The target is a PRC-barrel domain-containing protein from Myxococcota, or possibly one domain of it. Its site consists mostly of two loops and the edge of a strand.

Target sequence: MKQTSESLRGRTVIGSDGRLIGDITQLVIDDITWRIEAINVKLRKDVATHIGAGWSVFHAATVEIPTSKVQSVGDAVILAMTVDDLRQVLPDVTGPEPAVPLP

Starting binder, a four-helix miniprotein of 90 residues: SELEEEVTELEGNIALYAEKGDDEGARREASKLEKILSKHPEFAKNVEKLRKLKRALASGDEKRIKRARRIARINFANAAEEVLKRRAAQ

The predicted pose of the binder on its target:
Amino acid sequence: MKQTSESLRGRTVIGSDGRLIGDITQLVIDDITWRIEAINVKLRKDVATHIGAGWSVFHAATVEIPTSKVQSVGDAVILAMTVDDLRQVLPDVTGPEPAVPLP
Amino acid sequence: SELEEEVTELEGNIALYAEKGDDEGARREASKLEKILSKHPEFAKNVEKLRKLKRALASGDEKRIKRARRIARINFANAAEEVLKRRAAQ
């Protein structure tokens, strides 16, 4: 079924665990193939906090989710990912400690 | 409010500099934001995160720097969009 970018903007995104994740803000298009590669999802505040992405004082975090992780598109967009899976794809600034750099 | 506008401007600038790979610019804006937020105890967690971001951007470690840029973009993208909208309206 064909969708317009405007019809997808604001569409609710739900994880495979049934949890509300957020809303679509933009589509990411590969400008060579003209395929939609990803959706940008503005996270709910509780989801952002849970996965460690609540750095902004007044604005929600936005994550880029590959279209390969979209399970279905209907009244809501269902992901093939749980909320916890989102946590694992986000880099941690402190991360695993690399080998100690020399001065 | 004036606080919200100033915080949004600085957060947005961090993301915009991070997107361009301008780590010094991102660190400068993060320091300005840290100074403002440090006056408010309720934002202590945000201040600690900004300090960690600045350290990562200054680490000299390409992997840590790339992670820091990505974190800045993810977390401040919506602030950056607001900043760009404000600039376009002027």

The structures, and every gain or loss of binding, are computed rather than measured.

One target loop presents Trp55 to binder helices 3 and 4, and Val57, Phe58 and His59 to helix 1. Helix 4 also meets the target's strand at Thr62 and its second loop around Pro91. Each step edits the best binder so far, called the baseline.

The first step, L53V+I74R, probably costs affinity, according to the prediction. Binder Leu53 lies against target Trp55, while binder Ile74 touches target Leu90 and shares a backbone hydrogen bond with Thr62. The variant cannot be placed reliably, so poorer nonpolar packing is only an inference.

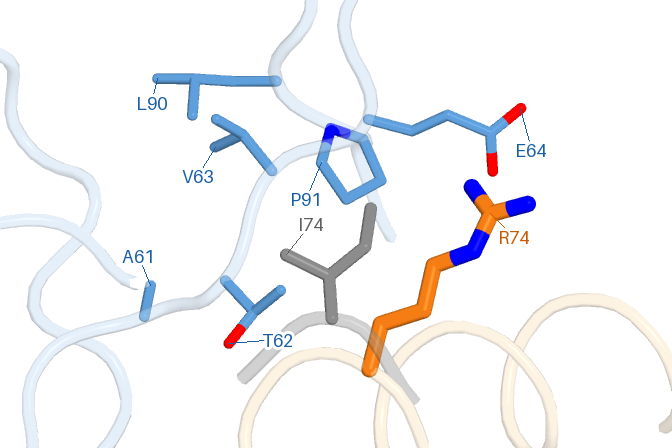
I74R near target Thr62, Leu90 and Pro91, with the old side chain gray, the new one orange and target residues blue. The close-ups each come from a single predicted structure, whose polar contacts are dashed; the text goes by what most predictions agree on, which may be fewer bonds.

Given K49L+N78P, the variant is expected to fall short of the baseline. Binder Lys49 rests on target Trp55, and binder Asn78 hydrogen-bonds to target Ala60 and Thr62. No dependable pose emerges, but proline lacks that side-chain amide and may distort helix 4.

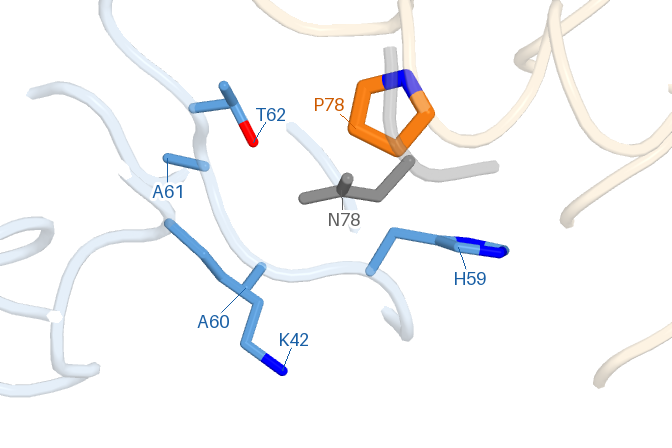
N78P beside target His59, Ala60 and Thr62.

By the model's account, E11M+E81R greatly diminishes binding. Binder Glu11, on helix 1, hydrogen-bonds to target Ser56 and the Val57 backbone, whereas binder Glu81 has no lasting contact. Loss of the Glu11 carboxylate is the likelier cause, though the variant's placement is uncertain.

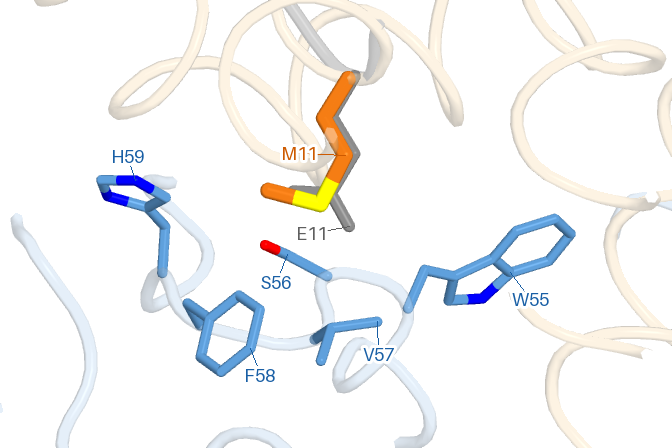
E11M, overlaid on the baseline pose, with target Ser56 and Val57.

Predicted affinity after K49I+A79L is reduced. Binder Ala79 sits against target His59, where leucine may be too large, and a branched isoleucine may fit poorly beside target Trp55. Without a reliable pose, neither explanation can be checked.

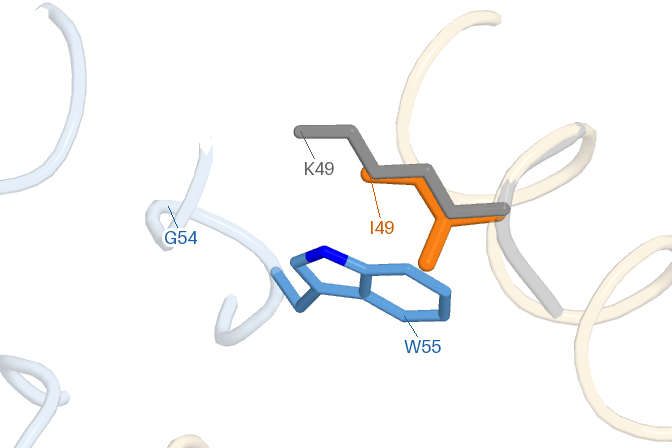
K49I, overlaid on the baseline pose, with target Gly54 and Trp55.

R27L+A77I reads as a large gain in predicted affinity and replaces the starting design as the baseline. Binder position 27, on helix 2, has no steady contact before or after. On helix 4, Ile77 newly grazes target Thr62, and binder Asn78 gains contact with target Lys42. These small changes do not explain so large an effect.

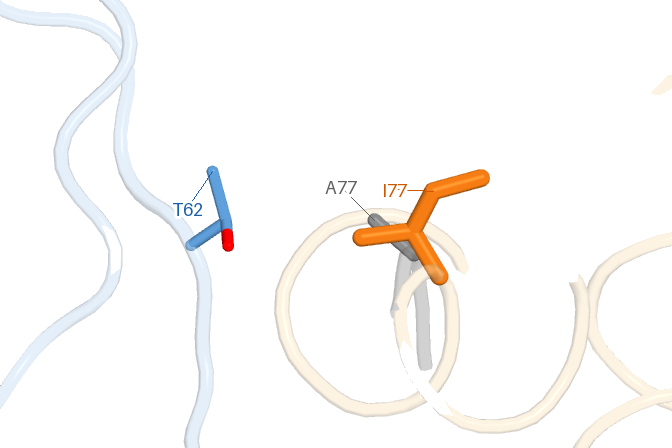
A77I beside target Thr62.

With K49L+N75H, binding is expected to roughly equal that of the baseline, and the edits are not kept. Binder Leu49 touches target Trp55 as lysine does. Like asparagine, binder His75 lies against target Ala53 and Trp55 and hydrogen-bonds to the latter, which may be why it is tolerated.

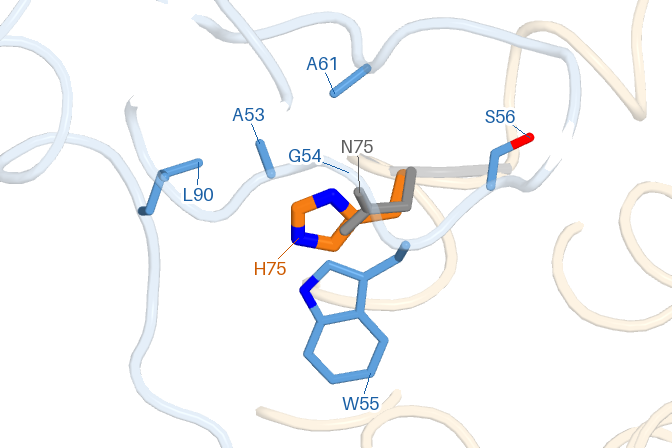
N75H among target Ala53, Gly54 and Trp55.

The model suggests that L37V+N75Y sharply weakens binding. The shorter binder Val37 hardly reaches target Val57. Binder Tyr75 extends to target Leu90 and Pro91 but makes no hydrogen bond to Trp55, and the backbone bond between binder Ile74 and target Thr62 disappears. The bulky ring may be displacing helix 4.

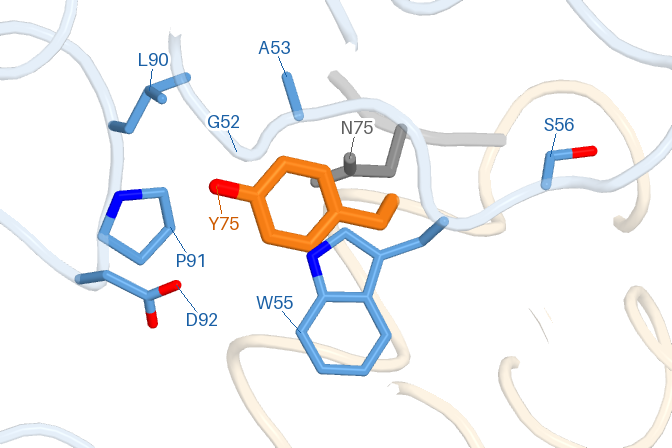
N75Y with target Ala53, Trp55, Leu90 and Pro91.

After K49Q+K52R, computed affinity is improved, and both helix 3 edits join the baseline. Binder Gln49 still lies on target Trp55, and binder Arg52 only brushes target Thr94, like the lysine it replaces. Binder Leu53 loses its contact with that tryptophan, so the contacts leave the gain unexplained.

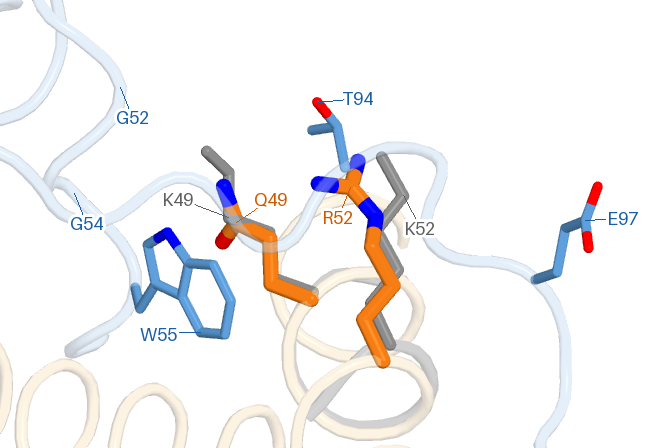
K49Q+K52R near target Trp55 and Thr94.

The prediction for R52Y+R64E is a gain in affinity, and the pair is carried forward. Binder Tyr52 settles against target Trp55 and Val93 and hydrogen-bonds to the Thr94 backbone. A ring with a polar tip seems well suited to bridging the two loops, although its effect is not isolated. Binder position 64 gives up contact with target Pro96, while binder Arg70 regains a hydrogen bond to the target's Val89 backbone.

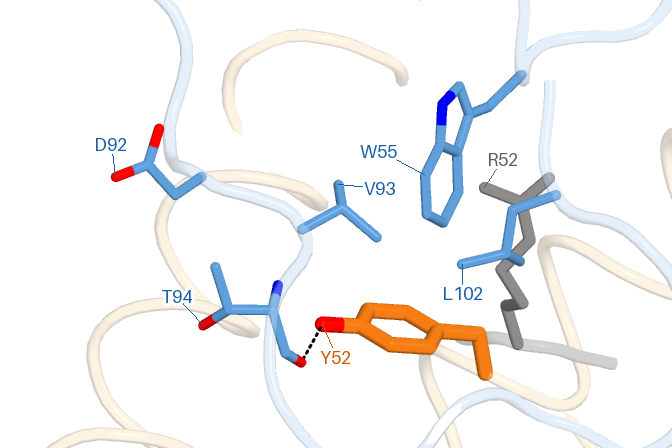
R52Y with target Trp55, Val93 and Thr94.

Given Y52W+N75S, the variant is expected to bind less well than the baseline. Binder Trp52 reaches along the target to Gly95 and Pro96 but lacks the bond to Thr94. Binder Ser75 bonds to the backbone of target Ala53 instead of Trp55. Wider contact apparently does not make up for the original polar pairings.

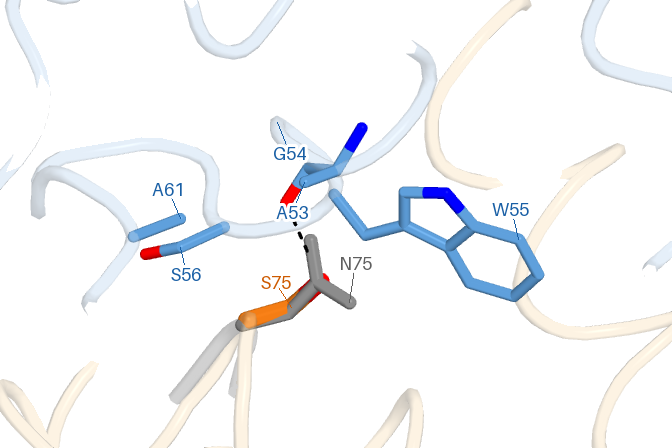
N75S beside target Ala53 and Trp55.

In the model, Q49K+Y52E greatly diminishes binding. Binder Lys49 keeps the contact with target Trp55, but binder Glu52 only skims target Trp55, Val93 and Thr94. A carboxylate is plausibly a poor substitute for a ring on this largely nonpolar patch.

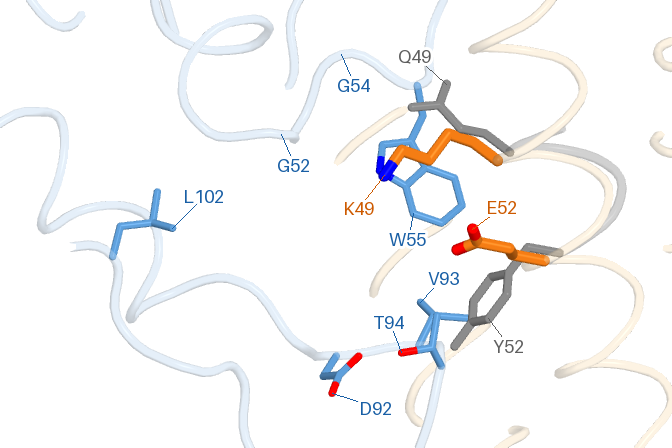
Q49K+Y52E near target Trp55, Val93 and Thr94.

Modelled affinity after L37F+I74M is reduced. Binder Phe37 still meets target Val57, and binder Met74 adds target Ala53 and Val63 to its contacts. However, binder Asn46, Arg70 and Asn75 lose interactions with target Val57, Val89 and Ala53 respectively, suggesting that the new side chains crowd their neighbors.

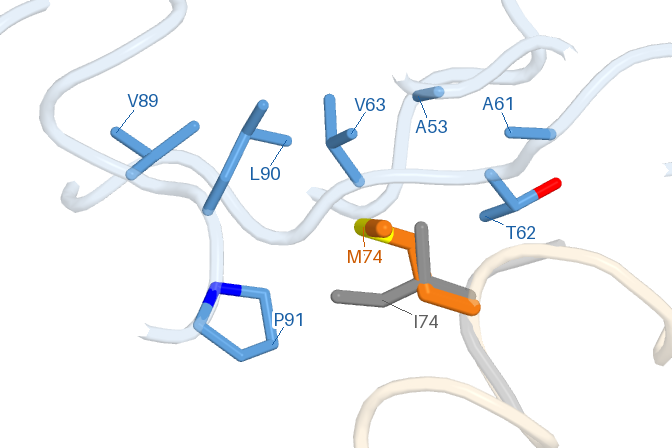
I74M among target Ala53, Val63, Leu90 and Pro91.

R67A+F76M comes out as a predicted loss in affinity. Binder Arg67 lies along target Pro91 and hydrogen-bonds to the Asp92 backbone, whereas alanine only touches Val93. Binder Phe76 covers target Trp55 and Ser56, where methionine finds no lasting hold. Either change could be responsible.

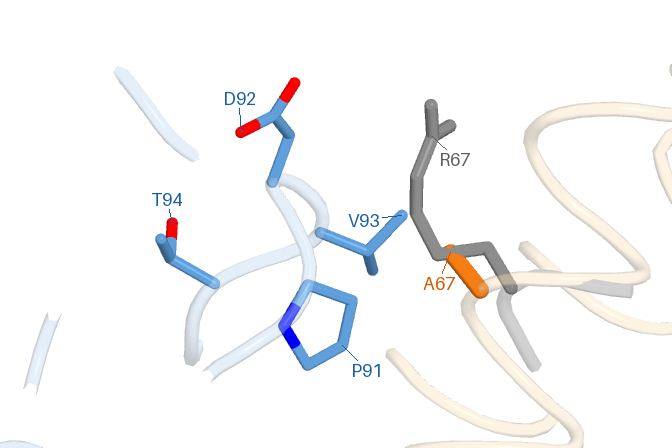
R67A with target Pro91, Asp92 and Val93.

With E4D+I77V, the variant is expected to bind about as well as the baseline, which stays in place. Binder Asp4 still meets target Phe58, and binder Val77 still grazes target Thr62. Both edits shorten a side chain while preserving its character.

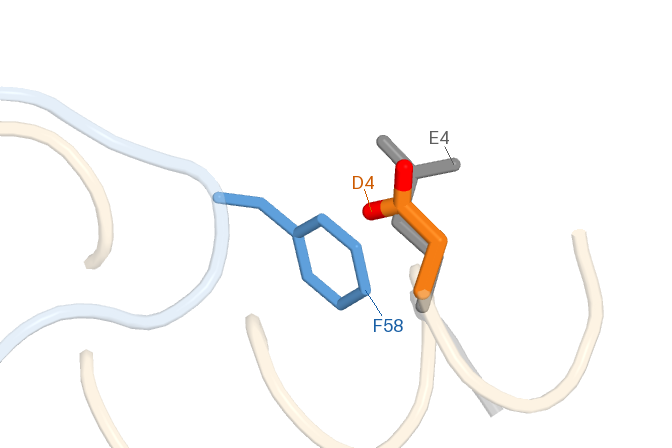
E4D beside target Phe58.

The calculation indicates that E11M+R70V severely weakens binding, and it yields no trustworthy pose. The edits remove the binder groups that hydrogen-bond to target Ser56 and Val57 on one side and Val89 on the other, which may loosen both parts of the interface at once.

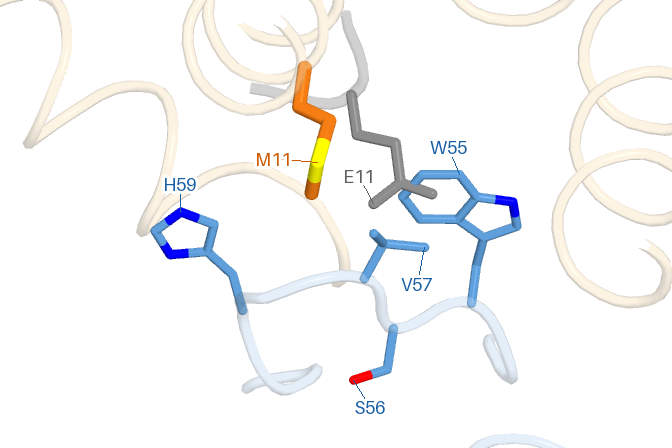
E11M near target Ser56, Val57 and His59.

Predicted affinity after N75A+I77E is greatly reduced. Binder Ala75 still touches target Trp55 but loses the hydrogen bond to its backbone and the contact with Ala53. Binder Glu77 meets target Thr62 more fully than isoleucine does, yet places a charge at the interface. The missing amide, the cost of stripping water from that charge, or both may account for the drop.

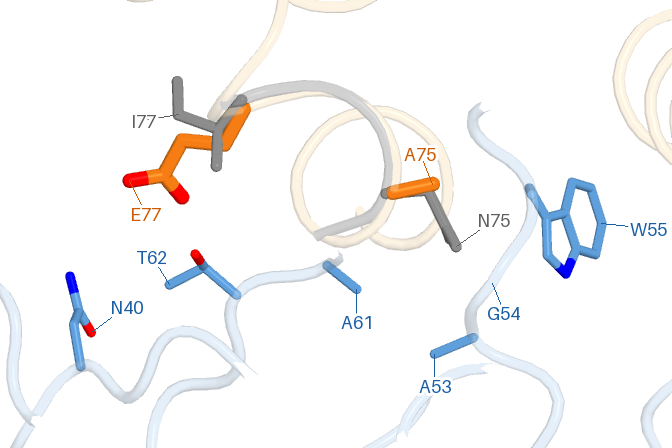
N75A+I77E with target Ala53, Trp55 and Thr62.

E11M+Q49N reads as a large loss in computed affinity, and the variant has no reliable placement. The shorter binder Asn49 may reach target Trp55 less easily. Still, every variant carrying Met11 fares far worse whatever its partner edit, which points toward the missing glutamate and its bonds to target Ser56 and Val57.

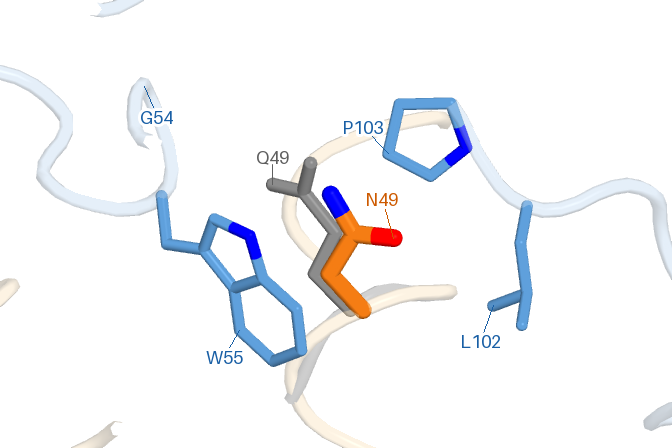
Q49N, overlaid on the baseline pose, with target Gly54 and Trp55.

Given R70H+F76M, the variant is expected to fall far short of the baseline. Binder His70 stays against target Pro91 but, being shorter than arginine, apparently cannot bond to the Val89 backbone. Binder Met76 only grazes target Trp55, and binder Thr8 loses its hydrogen bond to target His59. Both variants with Met76 fare worse, suggesting that a flat ring suits this position better.

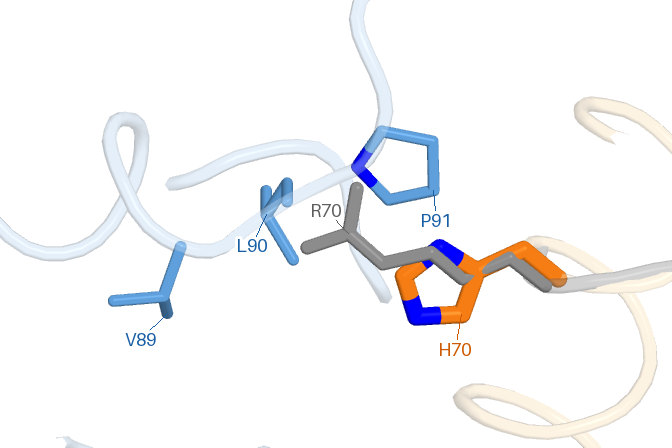
R70H beside target Val89, Leu90 and Pro91.

The best design overall is the baseline reached at the ninth step. It carries R27L+K49Q+K52Y+R64E+A77I, has a confidently modelled interface and is predicted to bind far better than the start.

Final binder: SELEEEVTELEGNIALYAEKGDDEGALREASKLEKILSKHPEFAKNVEQLRYLKRALASGDEKEIKRARRIARINFINAAEEVLKRRAAQ

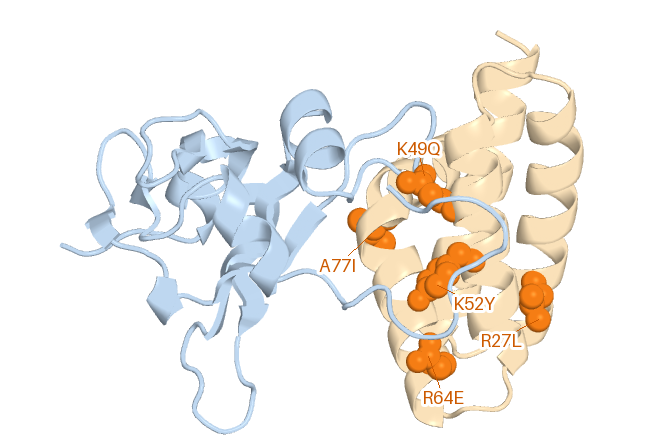
The final complex, with the target pale blue, the binder pale orange and the side chains that differ from the start as orange spheres.

The predictions favor a binder that surrounds target Trp55, here with Gln49, Tyr52, Ile71, Asn75 and Phe76. Binder position 52 appears to do best with an aromatic ring that can also hydrogen-bond to the second loop. Position 75 seems to need a medium-sized polar side chain that bonds to the tryptophan, such as asparagine or histidine. At position 77, beside target Thr62, a branched nonpolar residue appears suitable.

Around this center, the favored designs hydrogen-bond to exposed target backbone: binder Glu11 to Val57, Asn78 to Ala60, Arg70 to Val89 and Arg67 to Asp92. The predictions argue against removing those polar groups, especially Glu11, and against glutamate at binder positions 52 or 77, longer side chains at 74 or 79, tyrosine at 75, and loss of the ring at 76. Since all the edits come in pairs, each preference at a single position remains an inference.